This target is a RelE/ParE family toxin of a type II toxin-antitoxin system, from Chitinophagaceae. Its sequence, which may be one domain of the protein, is: MTYIIVYVTTAEKELSKLPENEFIKIQNAINSLSENPFPPGHIKLEGAKEKLYRIRKGNYRIIYSVQKNIITITILKIGHRKDVYRP

The binder is a minibinder of 91 residues, and its starting sequence is: MKIKVIVNLLKKGGMLLEVIFDKKPDLEIQVKLLKKNFKEVEKIKASKNQLDIYARFKGVKSEKDHLERAIEFAVKVREKMEELIAKIESQ

In silico complex, binder last:
Amino acid sequence: MTYIIVYVTTAEKELSKLPENEFIKIQNAINSLSENPFPPGHIKLEGAKEKLYRIRKGNYRIIYSVQKNIITITILKIGHRKDVYRP
Amino acid sequence: MKIKVIVNLLKKGGMLLEVIFDKKPDLEIQVKLLKKNFKEVEKIKASKNQLDIYARFKGVKSEKDHLERAIEFAVKVREKMEELIAKIESQ
């Protein structure tokens, strides 16, 4: 059973704005999380109220949460590494 | 047979549930199951090895409420579709 991938509204918009070649790469990276939510290079983000994780693909960072009990991944933010550190 | 499930939240309490099959399924039986069991479904598009399920929730109170309802719906849909797949494969 693979994990459900859920895009929150902001993440869906961020994905749709990517150049086509980056869109494909980022979409493929996210889809691979459905098979393994903790791939090599994932990082657990400390200090958040909820358990958040980050992976990178090229110059992009993808922030997500994992609910193992319902086999679900929620994609919270997709951004260029310079933009992800904003606010 | 396995499925991948992708959820996209849409405006006005809507959602798109993309269900992607790794092998060609009997899409008609899956569509019938979905329409029978889920009143939230507004439209289903079938193509190749994929179902695009458009659903809408009434009375969504916040972005958090919308997300929670969408996840709950998607989990239930996955469970029903996988039950049907398992039943067919056990025959």

The structures and the effects described here all come from a prediction model, not from measurement, and real binding may differ.

The modelled site centers on a target strand running from Ile4 to Tyr7. Around it lie Met1 and Thr2 at one end, Glu12 near the other, Asn31 and Glu35 on a helix, and the stretch from Ile70 to Thr74.

The binder meets this surface with two elements. Its first strand lies alongside the target strand: Val5 and Val7 pair with it through backbone hydrogen bonds, while their side chains pack on the target's Ile4 and Val6. In the same strand, Ile3 bonds through its backbone to Thr2, Lys4 forms a salt bridge with Glu35, and Ile6 rests on Tyr7. The second element is a helix. Its Ile71 packs on the target's Thr72, Ala74 on Ile4, and Glu82 on Met1. Arg78 reaches furthest, packing on Met1, Ile4 and the target's Ile71 while its side chain hydrogen-bonds to the backbone of Thr2, Ile70 and Ile71.

Variant 1: I6V and E82M

Two mutations are made in the starting design. Ile6, in the strand, packs on the target's Tyr7; Glu82, late in the helix, packs on Met1. Valine trims the first side chain, and methionine replaces a charge with a greasy chain at the second.

The variant is predicted to bind worse, so the starting design stays the best so far. Val6 still packs on Tyr7, but Met82 finds no lasting contact. Elsewhere, Ile3 loses its backbone bond to Thr2, and Arg78 no longer packs on Met1. These changes do not show which mutation is responsible.

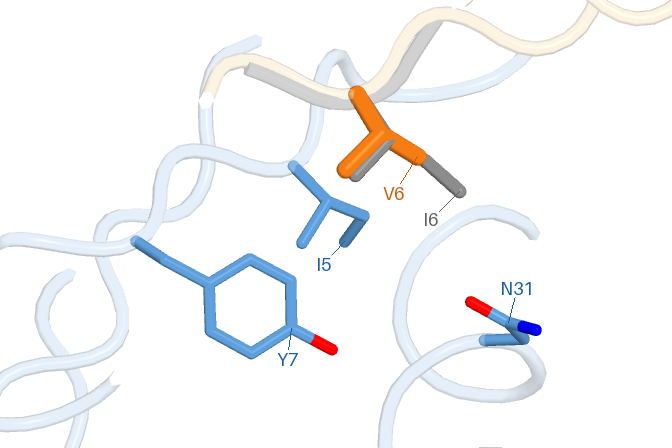
I6V beside the target's Ile5, Tyr7 and Asn31, with the old side chain in gray, the new one in orange and the target's residues in blue. Dashes in these pictures mark polar contacts in a single prediction; the description keeps to bonds found in a majority of the models.

Variant 2: N8F

Asn8 sits in the binder's strand, where it only grazes the target's Tyr7 and Glu12. The mutation puts a large aromatic ring in place of a small polar side chain.

Computed binding goes up, and N8F is carried forward in the new best design so far. Phe8 packs properly on both Tyr7 and Glu12, and the neighboring Leu9 gains a backbone hydrogen bond with Tyr7. The likely reason is size: phenylalanine can cover target surface that asparagine leaves open.

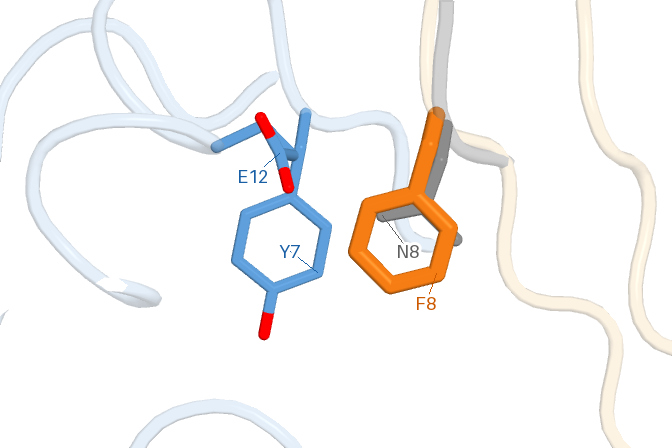
N8F beside the target's Tyr7 and Glu12.

Variant 3: L9E and R78S

Leu9 pairs with the target's Tyr7 through its backbone. Arg78, on the helix, packs on Met1 and Ile4 and hydrogen-bonds to the backbone of Thr2, Ile70 and Ile71. One mutation adds a negative charge in the strand; the other cuts a long, charged side chain down to a very short one.

The variant scores far below the best design so far, which is kept. Glu9 holds the backbone bond, packs on Val8 and adds a side-chain bond to the backbone of Thr9. Ser78, by contrast, only brushes Ile4. Since position 9 gains contacts, the loss of arginine's reach looks the likelier cause, though the pair does not prove it.

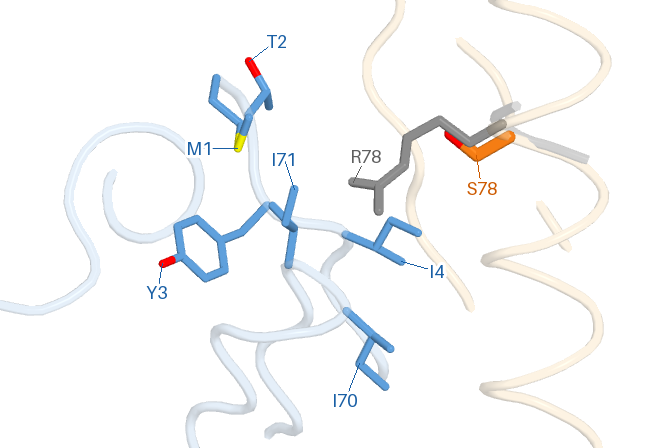
R78S beside the target's Met1, Thr2, Tyr3, Ile4, Ile70 and Ile71.

Variant 4: F8L and V75L

Phe8 packs on the target's Tyr7 and Glu12. Val75, on the helix, lies close to Ile4, Ile70 and Thr72 without settling on any of them. Both become leucine, which removes a ring at one position and adds bulk at the other.

This is expected to be a weaker binder, and the best design so far is unchanged. Leu8 still touches Tyr7 and Glu12, and Leu75 now packs on Ile4. Around it, however, Leu67 loses Val8, Ala74 loses Ile4, and Arg78 loses its bond to the backbone of Ile70. The extra bulk at position 75 may be disturbing its neighbors, but the loss of the ring could also contribute.

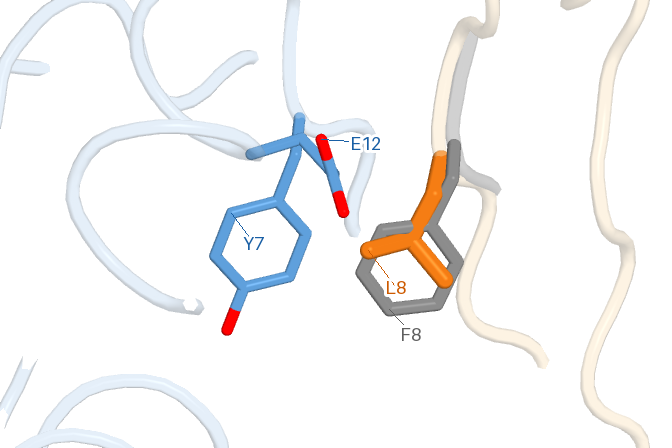
F8L beside the target's Tyr7 and Glu12.

Variant 5: I6H and I71V

Ile6 packs on the target's Tyr7, and the binder's Ile71 packs on Thr72. Histidine brings a polar ring to the strand, while valine slightly shortens the helix residue.

Together the mutations are predicted to be harmful, and neither is kept. Yet His6 packs on Ile5 and Tyr7 and hydrogen-bonds with Tyr7 and Asn31. Val71 shifts to Val6, and Arg78 gains a contact with the target's Ile71. The one listed loss is the backbone bond between Leu9 and Tyr7. The contacts do not account for the result.

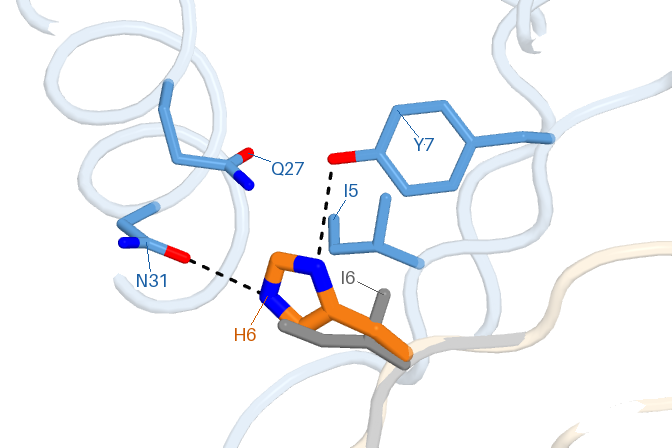
I6H beside the target's Ile5, Tyr7, Gln27 and Asn31.

Variant 6: L9Y and I71G

Leu9 contributes a backbone bond to the target's Tyr7, and the binder's Ile71 packs on Thr72. Tyrosine enlarges the strand residue, while glycine strips the helix residue of its side chain.

Computed binding goes down sharply, and the best design so far stands. The model no longer places the binder with confidence, so there are no new contacts to interpret. Glycine leaves nothing at position 71 to pack on the target, which may be part of the reason; the share due to tyrosine is unknown.

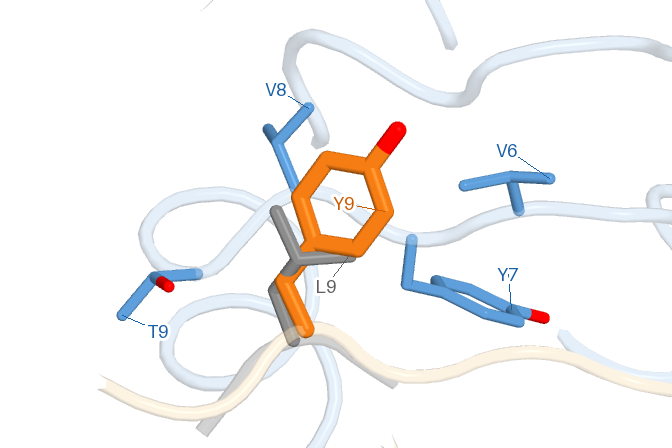
L9Y beside the target's Val6, Tyr7, Val8 and Thr9.

Variant 7: V5M and L10K

Val5 packs on the target's Ile4 and pairs with Ile5 through its backbone. Leu10, further along the strand, has no lasting contact. The mutations lengthen the first side chain and give the second a positive charge.

The pair is predicted to be helpful, and both mutations enter the best design so far. Met5 keeps both of Val5's contacts. Lys10 forms a salt bridge with Glu12, and the binder's Ile71 now packs on Val6, although Leu9 loses its backbone bond with Tyr7. The new pairing of opposite charges is the plainest explanation, but a contribution from methionine cannot be excluded.

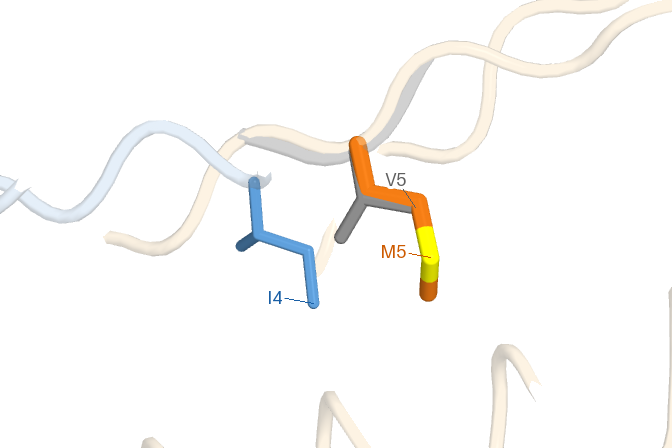
V5M beside the target's Ile4.

Variant 8: K10L and K43E

Lys10 forms the salt bridge with the target's Glu12; Lys43, on another strand of the binder, has no lasting target contact. The first mutation brings back the leucine found here earlier, and the second reverses a charge away from the interface.

The variant scores far below the best design so far, and both lysines stay. No reliable placement emerges, so the contacts cannot be read. Leucine cannot pair with Glu12, but an earlier design with Leu10 was placed well, so losing that salt bridge may not explain the whole drop. K43E may matter too.

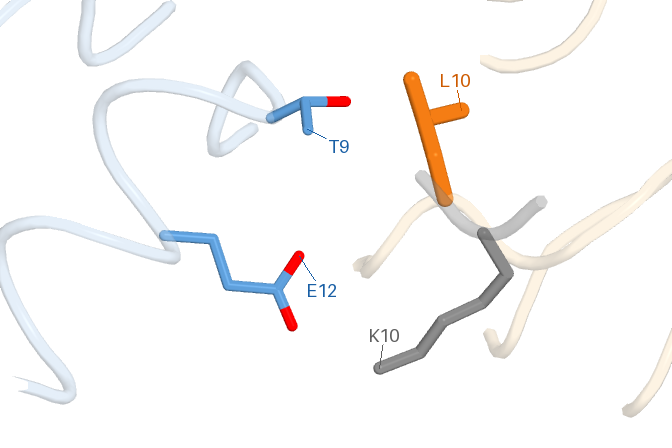
K10L beside the target's Thr9 and Glu12.

Variant 9: L67I and V75I

Leu67, on the helix, packs on the target's Val8 and Thr74, while Val75 grazes Ile4, Ile70 and Thr72. Both become isoleucine: a change of shape at position 67, and a slightly larger side chain at 75.

Predicted binding is worse, and the best design so far is retained. Ile67 keeps Val8 but loses Thr74, while Ile75 packs on Ile70. Ala74 comes away from Ile4, and Arg78 loses its bonds to the backbone of Ile70 and Ile71. Those lost arginine bonds are a plausible reason, though either mutation could have caused them.

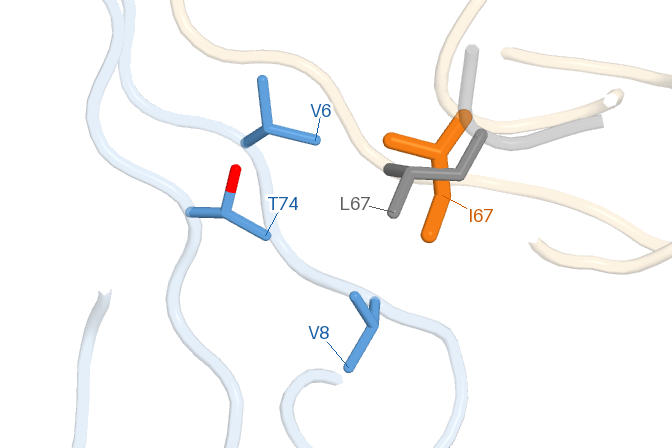
L67I beside the target's Val6, Val8 and Thr74.

Variant 10: E82Q

Glu82 packs on the target's Met1 near the end of the interface. Glutamine has nearly the same size and shape but no charge.

The mutation is predicted to be harmless, with computed binding about level, and glutamate remains in the best design so far. Gln82 only skims Met1. Neither the negative charge nor a firm contact seems to count for much here.

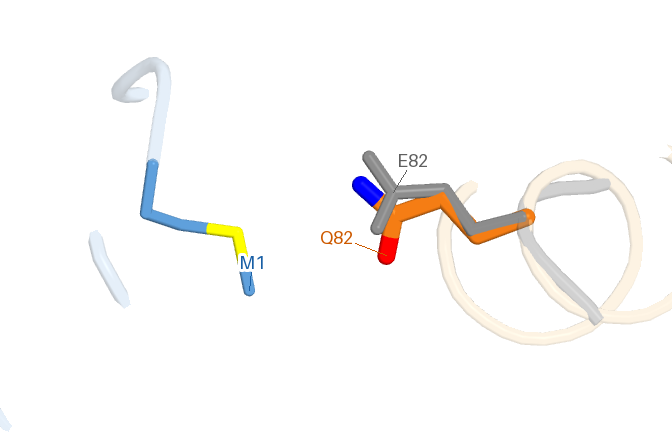
E82Q beside the target's Met1.

Variant 11: I6Y and E63S

Ile6 packs on the target's Tyr7, and Glu63, on the helix, has no lasting target contact. Tyrosine adds an aromatic ring with a hydroxyl group; serine removes a charge outside the contact area.

The variant scores about level with the best design so far, which does not change. Tyr6 gives up Tyr7 but packs on Ile5 and hydrogen-bonds with Asn31. Ser63 still touches nothing. On the helix, Val75 gains Ile70 while Leu67 loses Thr74. The new contacts of Tyr6 may simply make up for the old one.

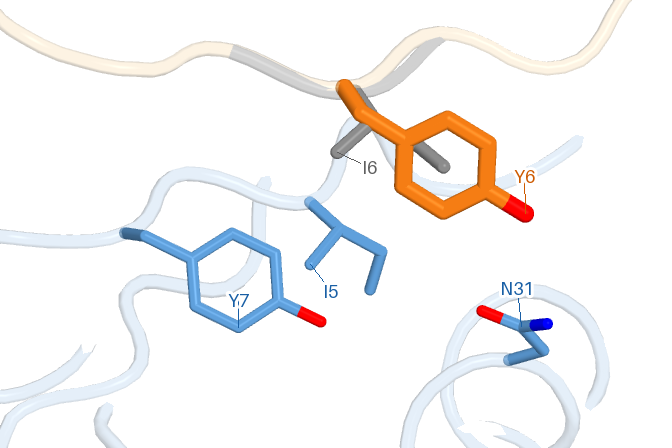
I6Y beside the target's Ile5, Tyr7 and Asn31.

Variant 12: V7G and E82N

Val7 bonds through its backbone with the target's Ile5 and Tyr7, and its side chain packs on Val6. Glu82 packs on Met1. Glycine removes one side chain altogether, and asparagine shortens the other.

Predicted binding hardly moves, and the best design so far is kept. Gly7 retains both backbone partners but not Val6, and Asn82 has no lasting contact. Leu9 regains its backbone bond with Tyr7, and Val75 packs on Ile70. Against that, Ile3 loses Thr2, the binder's Ile71 loses Val6, and Arg78 loses Met1. The surviving backbone pairing, which needs no side chain, may be what holds the strand in place.

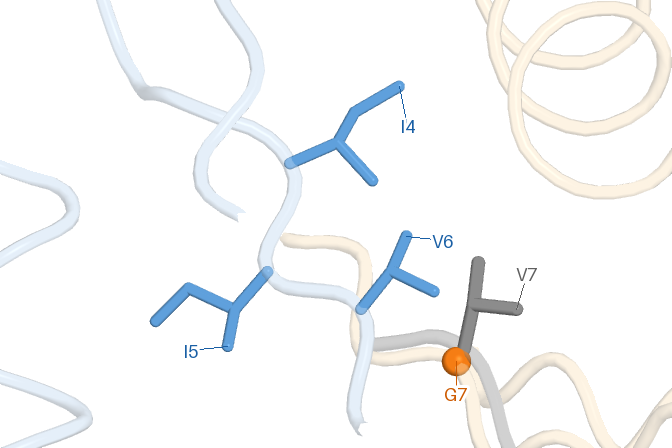
V7G beside the target's Ile4, Ile5 and Val6.

Variant 13: I6M

Ile6 packs on the target's Tyr7. Methionine is also hydrophobic, but longer and unbranched.

The change is expected to make no real difference, and isoleucine stays. Met6 merely grazes Ile5 and Asn31 and no longer packs on Tyr7. The rest of the interface may be enough to absorb the loss of this one contact.

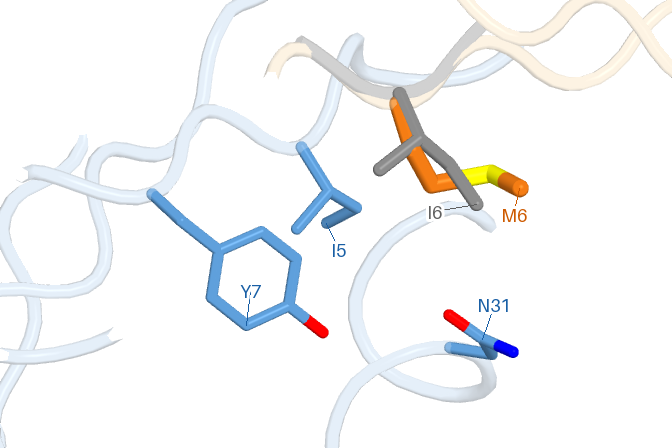
I6M beside the target's Ile5, Tyr7 and Asn31.

Variant 14: M5Q and R78E

Met5 packs on the target's Ile4 and pairs with Ile5 through its backbone. Arg78 packs on Met1 and Ile4 and hydrogen-bonds to the backbone of Thr2, Ile70 and Ile71. Glutamine makes the first position polar, while glutamate reverses the charge at the second.

This is predicted to be a much weaker binder, and the best design so far holds. The model finds no dependable placement. Glutamate is shorter than arginine and oppositely charged, so it is unlikely to replace arginine's contacts, though M5Q may also do damage.

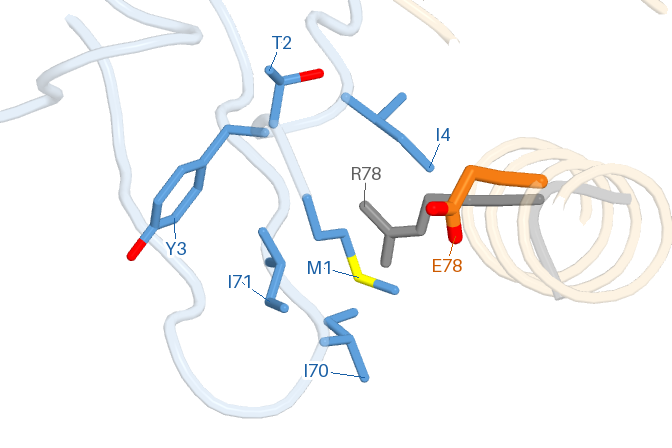
R78E, laid onto the earlier design's pose, beside the target's Met1, Thr2, Tyr3, Ile4, Ile70 and Ile71.

Variant 15: A86K

Ala86 lies towards the end of the helix, without a lasting target contact. Lysine adds length and a positive charge.

Computed binding stays about where it was, and alanine is kept. Lys86 makes no lasting contact either; the only listed change is that Val75 packs on Ile70. A side chain that does not meet the target would be expected to have little effect.

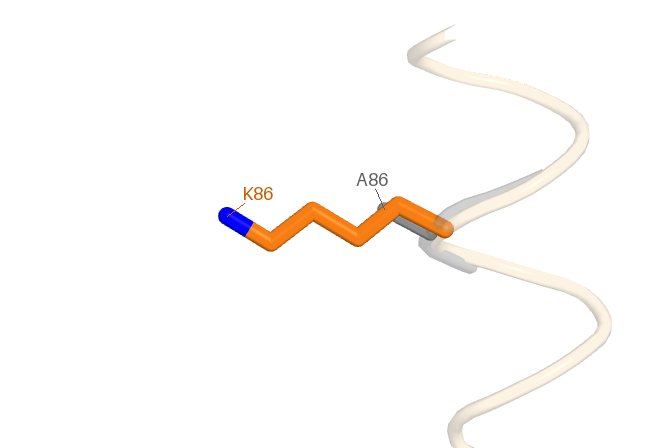
A86K, with no target residue close enough to be drawn.

Variant 16: I6P and E63A

Ile6 packs on the target's Tyr7 from the middle of the binder's strand, and Glu63 has no lasting target contact. Proline brings a rigid ring that is closed onto the backbone; alanine removes a charged side chain.

The pair is predicted to be very harmful, and it is not carried forward. Confidence in the placement is lost, and the contacts with it. Proline commonly disrupts strands, which makes it the likelier cause, although the two mutations are not tested apart.

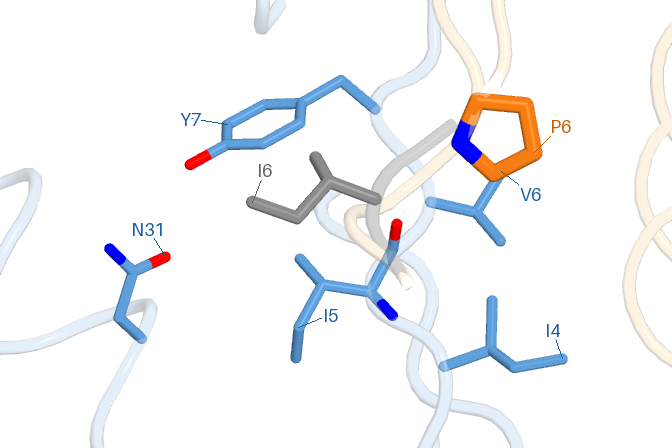
I6P, laid onto the earlier design's pose, beside the target's Ile4, Ile5, Val6, Tyr7 and Asn31.

Variant 17: M5Y and V7W

Met5 packs on the target's Ile4 and pairs with Ile5; Val7 pairs with Ile5 and Tyr7 and packs on Val6. Both side chains are replaced by large aromatic ones.

The variant scores far below the best design so far, which remains as it was. Again, no trustworthy pose is available. Two bulky rings so close together may not fit against the target strand, but the result does not say whether one alone would be tolerated.

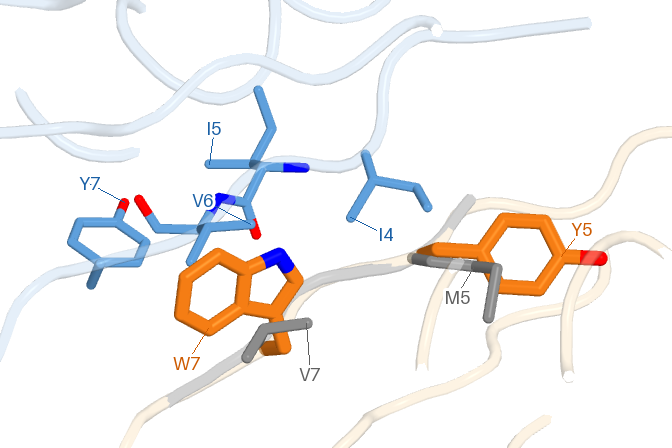
V7W and M5Y, laid onto the earlier design's pose, beside the target's Ile4, Ile5, Val6 and Tyr7.

The overall best design

The best design overall carries V5M, N8F and L10K, and is predicted to bind far better than the starting design. Its sequence is: MKIKMIVFLKKKGGMLLEVIFDKKPDLEIQVKLLKKNFKEVEKIKASKNQLDIYARFKGVKSEKDHLERAIEFAVKVREKMEELIAKIESQ

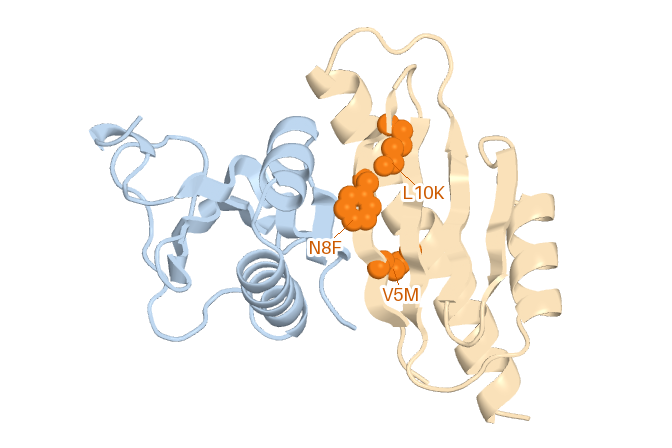
The whole final complex, with the target in pale blue, the binder in pale orange and the side chains that differ from the start as orange spheres.

What this target wants from a binder

The predictions favor a strand that pairs with the target's Ile4 to Tyr7 stretch, backed by a helix that packs across Ile4 and reaches the backbone around Ile70.

In the strand, position 8 has the clearest lesson: a large aromatic side chain over Tyr7 and Glu12 is favored over a small polar one. A positive charge at position 10 suits Glu12, although its gain came together with V5M. Position 5 appears to want a hydrophobic side chain of moderate size against Ile4; glutamine and tyrosine there both appeared in pairs that fared badly. Position 7 tolerates even glycine, which suggests that its backbone matters more than its side chain, while tryptophan is a risk. Position 6 accepts isoleucine, methionine or tyrosine, but proline is best avoided. Leucine at position 9 is the safe choice, since both pairs that replaced it did much worse.

On the helix, Arg78 looks most valuable. Both pairs that removed it fell far, so a long, positively charged side chain is favored there. Leu67, Ile71 and Val75 are best left as they are: every pair that altered them lost ground, even when the replacement was also hydrophobic. Position 82 can lose its charge and its contact with Met1 at little predicted cost, and position 86 appears free to vary.

The main things to avoid are bulk or proline in the pairing strand, and the loss of arginine's reach from the helix.